A binder for this WXG100 family type VII secretion target from Fictibacillus faces a chemical problem: it must cover a long helical surface where hydrocarbon and aromatic side chains lie among charged ones. Burying the former is generally favorable, whereas stripping water from the latter costs energy unless a partner compensates.

Target sequence: MDSGKIRAMAQAYSQAAGLVRECESRLRGTLEFNGGTWTGNRKEKFNSKYQDATKAFNSVVTEFMETSSELNKAALRCEQILHDLLEKERLQQLKLLELQKGGPR

Starting binder: MFNIKASAKPLIEASDITHELIKILKALNGEGSDHLLRKAIKLNKKLEKALEALKELEEVFDDDDDDFFDDYLKKFRRYFRRF

Computed backbone of the complex, before any changes:
Amino acid sequence: MDSGKIRAMAQAYSQAAGLVRECESRLRGTLEFNGGTWTGNRKEKFNSKYQDATKAFNSVVTEFMETSSELNKAALRCEQILHDLLEKERLQQLKLLELQKGGPR
Amino acid sequence: MFNIKASAKPLIEASDITHELIKILKALNGEGSDHLLRKAIKLNKKLEKALEALKELEEVFDDDDDDFFDDYLKKFRRYFRRF
């Protein structure tokens, strides 16, 4: 798999993290909209479940962003390996050319 | 009033992206992809928990529960059981 495809996957994970953050933002709006109209046990149940959801969303966002970072690092390593191989090939061809021109002298 | 199902739409989109990435990683079936596949499966489990949390939150609002969240929870379970 080439580094371009790896970077595209990293972008997909980063985009997914943004979508999860948007979901959390919409839910916060629900709490803020309804907090003045709910009382007692129903409000307490909602707040408890909202805290559980927020924790799950933060865990998902963290994992998406960490995976995206790992993919970008893997792509960079693949690009560096290719660059190093091409540089070794270039130096070897220069060495062969020098030998053809008159050898080590 | 906000509809909890409408608030869940971005999470569903994130889960669709994750499921497509799992398909790609399974198709690669290679050495470098096993670590990434395990992370994608872990992410899918975390998304399932987030969706379950949304279902529980909706149940605080309303006893009437349709197949909306259940259909997506089946999707998460299918990816694990057929892996």
């Amino acid at each position: 798999m080439d580094s371009g495809k790896i970077r595209a996957m990293a972008q997909a994970y980063s985009q997914a993290a943004g979508l999860v953050r948007e979901c959390e933002s919409r839910l916060r709006g629900t709490l803020e909209f309804n907090g003045g109209t709910w009382t007692g046990n129903r409000k307490e149940k909602f707040n408890s479940k909202y805290q559980d959801a927020t924790k799950a969303f933060n865990s998902v966002v963290t994992e998406f962003m960490e995976t995206s970072s790992e993919l970008n690092k893997a792509a960079l390593r693949c690009e560096q390996i290719l660059h190093d191989l091409l540089e070794k090939e270039r130096l070897q061809q220069l060495k062969l050319l020098e030998l053809q021109k008159g050898g080590p002298r | 009033m906000f509809n909890i199902k409408a608030s869940a739409k971005p999470l569903i989109e994130a889960s669709d992206i994750t499921h497509e990435l799992i398909k790609i990683l399974k198709a690669l079936n290679g050495e470098g992809s096993d670590h990434l596949l395990r992370k994608a499966i872990k992410l899918n489990k975390k998304l399932e928990k987030a969706l379950e949390a949304l279902k529980e939150l909706e149940e605080v609002f309303d006893d009437d529960d349709d197949d909306f969240f259940d259909d997506y929870l089946k999707k998460f379970r299918r990816y694990f059981r057929r892996f």

All structures and binding outcomes here are computational estimates, and none has been measured. Each mutant is built from, and compared with, the incumbent, the best design so far.

## Mutant 1: P10E

P10E is predicted to be deleterious. Pro10, in the binder's first helix, rests against target Leu19, Glu22, Cys23 and Arg26. Glutamate could pair with the arginine, but the mutant has no reliable modelled placement. A charge beside Leu19 and Glu22 may be too costly.

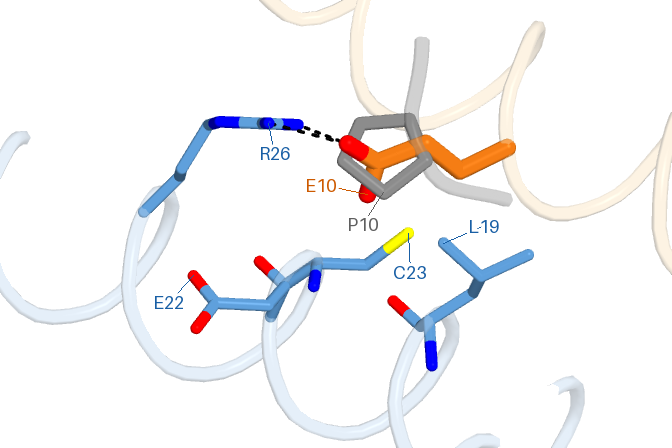
P10E near target Leu19, Glu22, Cys23 and Arg26, with the old side chain gray, the new one orange and target residues blue. The close-ups each come from a single predicted structure, whose polar contacts are dashed; the discussion ignores those that don't recur across predictions.

## Mutant 2: L43F/L54F

With L43F/L54F, predicted affinity falls. In the binder's second helix, Leu43 meets target Tyr13, Glu63 and Phe64, while Leu54 meets target Leu27 and Phe57. The mutant cannot be positioned confidently. Rigid rings may crowd these sites, although neither swap can be blamed individually.

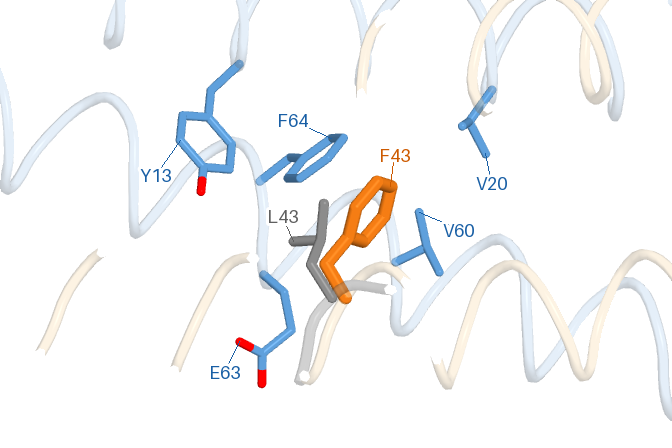
L43F with target Tyr13, Val20, Val60, Glu63 and Phe64.

## Mutant 3: K39Y

K39Y is expected to hurt. Binder Lys39 lies against target Thr67 and forms salt bridges with Glu63 and Glu70. Tyrosine offers these acids no positive charge, which may explain why the binding geometry becomes uncertain.

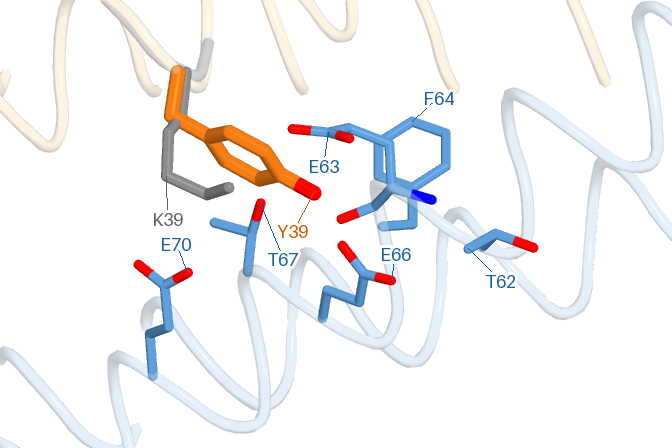
K39Y laid onto the earlier design's pose, near target Glu63, Thr67 and Glu70.

## Mutant 4: A8K

A8K is inferior by the score. Binder Ala8 only grazes target Cys23, yet lysine leaves no dependable model of the complex. So slight a contact does not explain the loss.

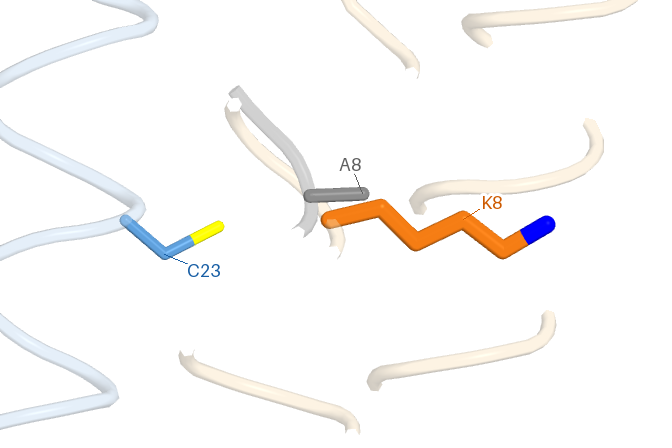
A8K beside target Cys23.

## Mutant 5: E13I

The modelled interaction gets weaker with E13I. Binder Glu13 brushes target Leu19, seemingly a natural partner for isoleucine, but no convincing arrangement emerges. The contacts leave the cause open.

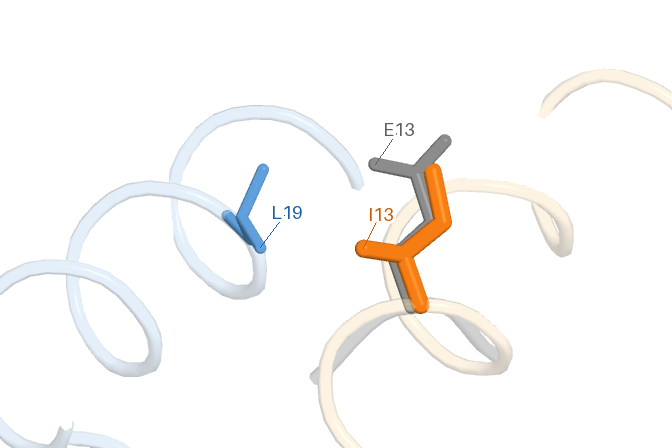
E13I beside target Leu19.

## Mutant 6: L21I

L21I is predicted to be beneficial and becomes the incumbent. Leu21, on the binder's first helix, touches target Met9 and Tyr13, whereas isoleucine retains only Tyr13. Branching nearer the backbone may improve the fit, but the contacts alone do not account for the gain.

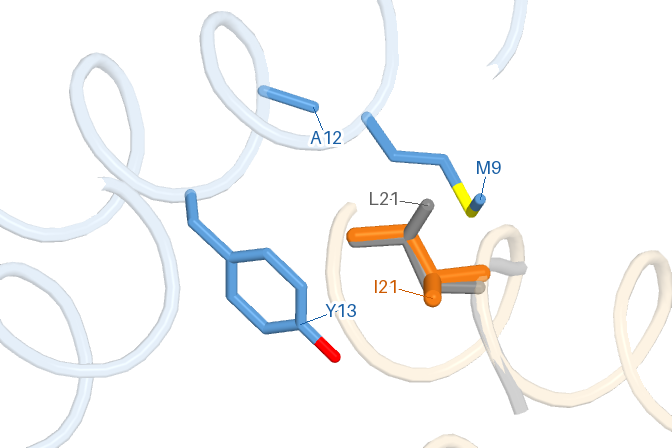
L21I with target Met9, Ala12 and Tyr13.

## Mutant 7: K9A

K9A is predicted to be neutral, so the incumbent stands. Binder Lys9 has no lasting partner, and alanine merely skims target Arg26. Binder Glu13 settles against target Leu19 without evident benefit.

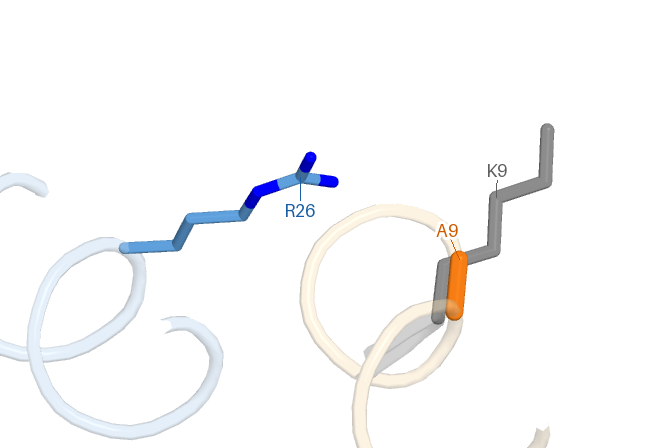
K9A beside target Arg26.

## Mutant 8: L43I

Predicted affinity rises sharply with L43I, which joins L21I in the incumbent. Isoleucine keeps leucine's contacts with target Tyr13, Glu63 and Phe64 and adds Thr67. Elsewhere, binder Glu13 gains contact with target Leu19, and binder Lys46 with target Val60. Since the two side chains are isomers, shape is the likely cause. The larger phenylalanine, tried earlier, is not a clean comparison because it came with a second swap.

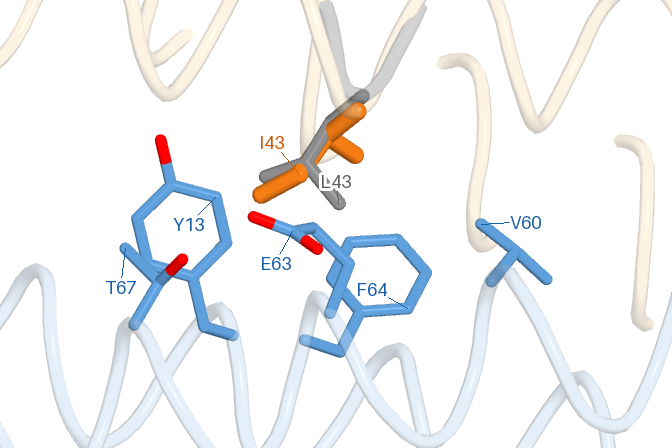
L43I with target Tyr13, Val60, Glu63, Phe64 and Thr67.

## Mutant 9: L36K

L36K leaves predicted affinity essentially unchanged and is not kept. Like leucine, lysine at this second-helix position touches target Leu71, presumably through its hydrocarbon stem. A new backbone hydrogen bond from binder Met1 to target Asn34 brings no net advantage.

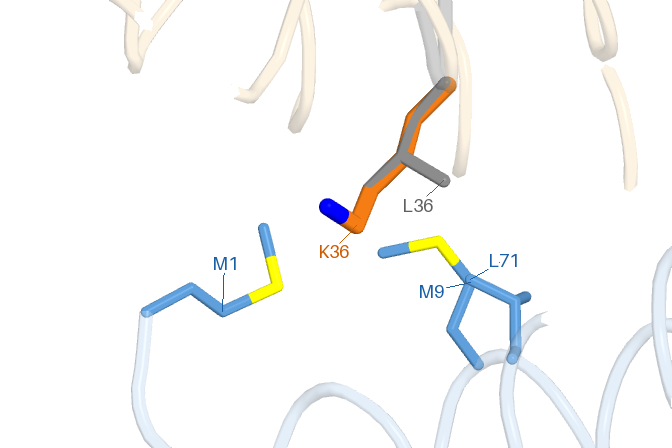
L36K with target Met1, Met9 and Leu71.

## Mutant 10: I4K

I4K is predicted to be deleterious. Binder Ile4 lightly touches target Leu27, while lysine finds no stable partner. Binder Phe2 now reaches Leu27, but binder Ser7 loses its contacts with target Arg26 and Leu27 and its hydrogen bond to Thr30. The swap apparently unsettles the start of the first helix.

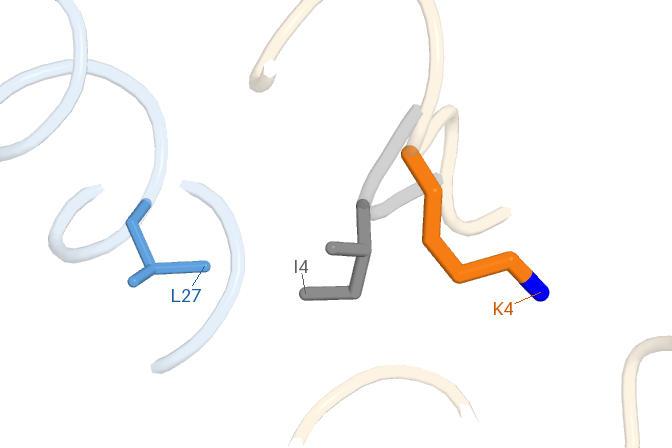
I4K beside target Leu27.

## Mutant 11: K46M/L57R

K46M/L57R is expected to hurt severely. Binder Lys46 hydrogen bonds to target Ser59 and lies along Val60 and Glu63, while binder Leu57 nestles among target Leu27, Phe46, Lys49 and Tyr50. The mutant lacks a trustworthy bound structure. Methionine cannot donate that hydrogen bond, and arginine brings charge into a largely nonpolar site beside a lysine. Either could be responsible.

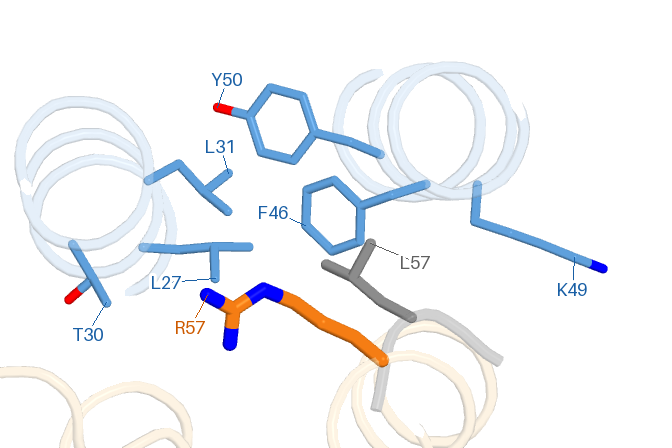
L57R with target Leu27, Phe46, Lys49 and Tyr50.

## Mutant 12: K42R

By the score, K42R is level with the incumbent, which stays. Binder Lys42 forms a salt bridge with target Glu63, whereas arginine hardly reaches it. Binder Phe61 gains contact with target Thr30, binder Ser7 loses its hydrogen bond there, and binder Ile43 leaves target Thr67. Either these changes offset one another or they matter little.

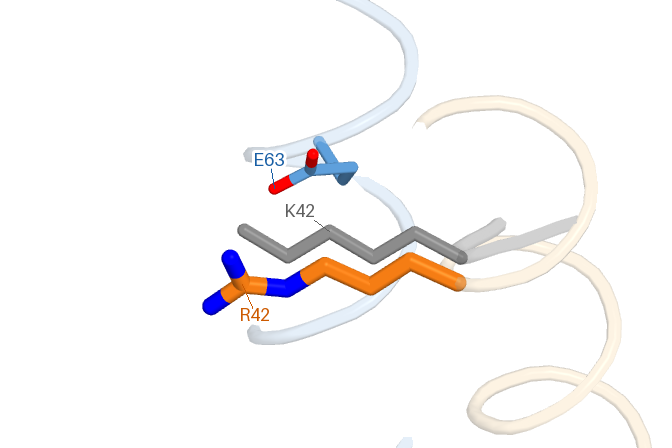
K42R beside target Glu63.

## Mutant 13: T18L/L57M

The modelled interaction gets stronger with T18L/L57M, and both swaps enter the incumbent. On the first helix, binder Thr18 scarcely meets target Phe64, but leucine lies firmly against it. Binder Met57 preserves the contacts with target Leu27, Phe46, Lys49 and Tyr50 and, unlike arginine, is uncharged.

Binder Phe2 also gains target Trp38, and binder Leu11 gains target Phe57. Binder Lys46 forms a salt bridge with target Glu63 as binder Lys39 loses its own, and binder Ser7 gives up its hydrogen bond to target Thr30. Better nonpolar burial plausibly explains the improvement, but neither swap is tested alone.

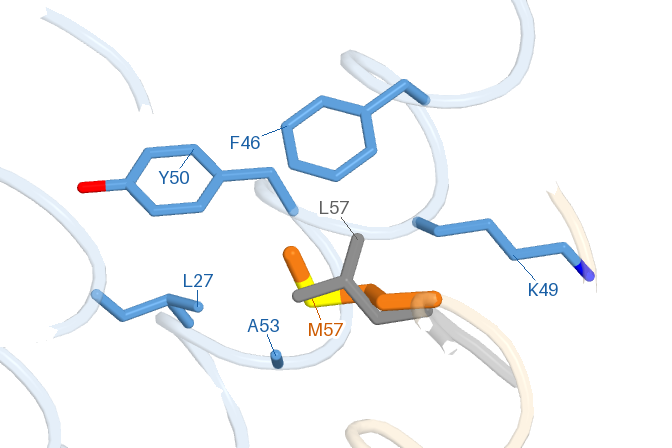
L57M with target Leu27, Phe46, Lys49, Tyr50 and Ala53.

## Mutant 14: S7R/A14L

Predicted affinity falls steeply with S7R/A14L. Binder Ser7 sits against target Arg26 and Leu27, and binder Ala14 against target Ala16 and Leu19. With both enlarged, the binder's position becomes unclear. Crowding at either site, or repulsion between the arginines, could be the reason.

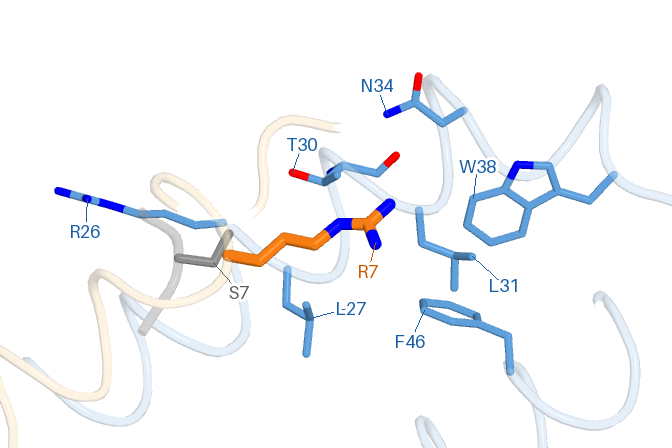
S7R laid onto the earlier design's pose, near target Arg26, Leu27 and Thr30.

## Mutant 15: L11T/E56D

L11T/E56D is far inferior by the score. Binder Leu11 spans target Val20, Cys23 and Phe57, while the smaller, polar threonine keeps only Cys23. Binder Asp56 still touches target Lys49 but lacks the salt bridge made by the longer glutamate. New contacts elsewhere, including binder Ile24 with target Met9, evidently fail to compensate. The two swaps' contributions cannot be separated.

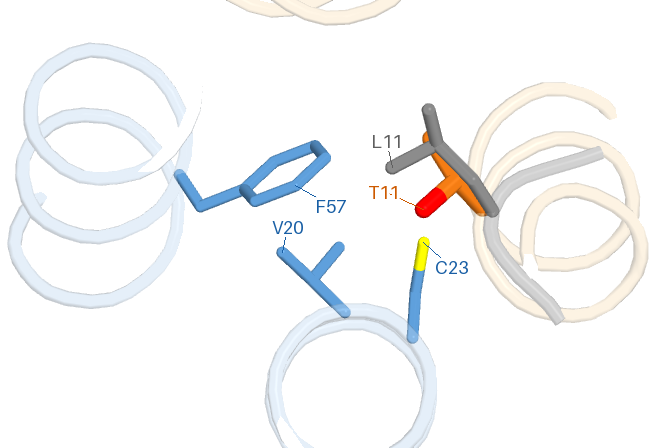
L11T with target Val20, Cys23 and Phe57.

## Mutant 16: P10T

P10T is expected to hurt. Threonine keeps proline's contacts with target Leu19, Glu22 and Cys23 and hydrogen bonds to Arg26. However, binder Ala6 loses its backbone hydrogen bond to Arg26, and binder Ser7 parts from that arginine and target Leu27. Since glutamate also fares worse here, proline's compact ring may help seat the neighboring residues.

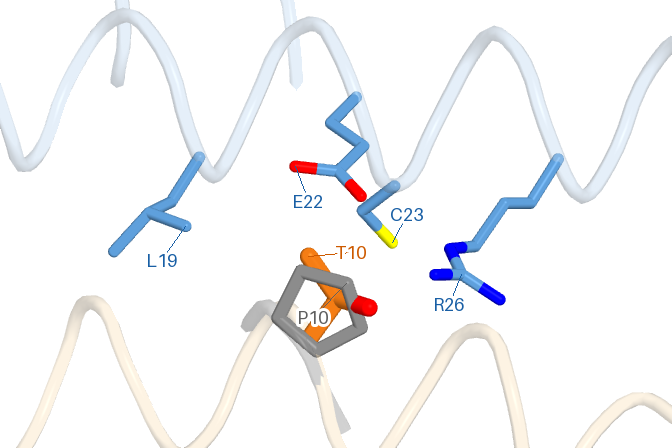
P10T with target Leu19, Glu22, Cys23 and Arg26.

## What this target wants

The best design overall carries T18L/L21I/L43I/L57M. Its interface is modelled confidently, and it is far superior to the start by the score.

Final binder: MFNIKASAKPLIEASDILHEIIKILKALNGEGSDHLLRKAIKINKKLEKALEALKEMEEVFDDDDDDFFDDYLKKFRRYFRRF

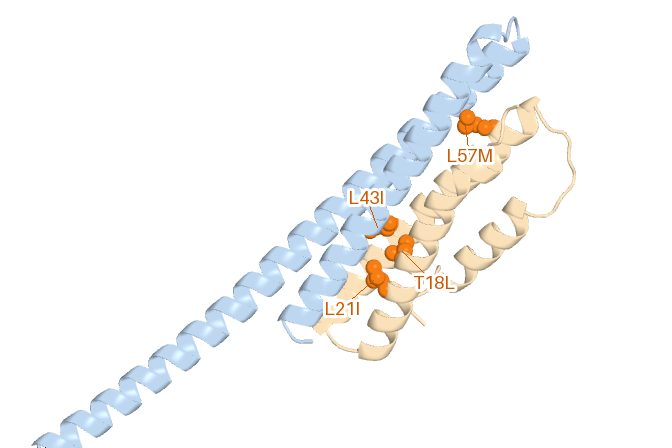
The final complex, with the target pale blue, the binder pale orange and side chains that differ from the start as orange spheres.

The predictions favor closely fitted aliphatic side chains against the target's aromatics. The clearest cases are binder Ile43 at target Phe64 and binder Ile21 at target Tyr13 and Met9, the latter contact restored in the final model. Binder Leu18 at Phe64 and Met57 at target Phe46 and Tyr50 are supported as a pair. Binder Leu11 and Leu54 cover target Phe57, while binder Phe2 and Phe61 flank target Trp38.

Along the first helix, the models favor keeping Pro10, Glu13, Ile4 and the small Ser7, Ala8 and Ala14. Among the charges, they support binder Lys39 at target Glu70 and, less directly, binder Lys46 at target Ser59 and Glu63 and binder Glu56 at target Lys49. Binder positions 9, 36 and 42 tolerate the swaps tried.

The predictions argue against lysine at binder positions 4 and 8 and against losing the charge at 39. On evidence from paired swaps only, they also discourage phenylalanine at 43 and 54, bulk at 7 and 14, threonine at 11 and arginine at 57.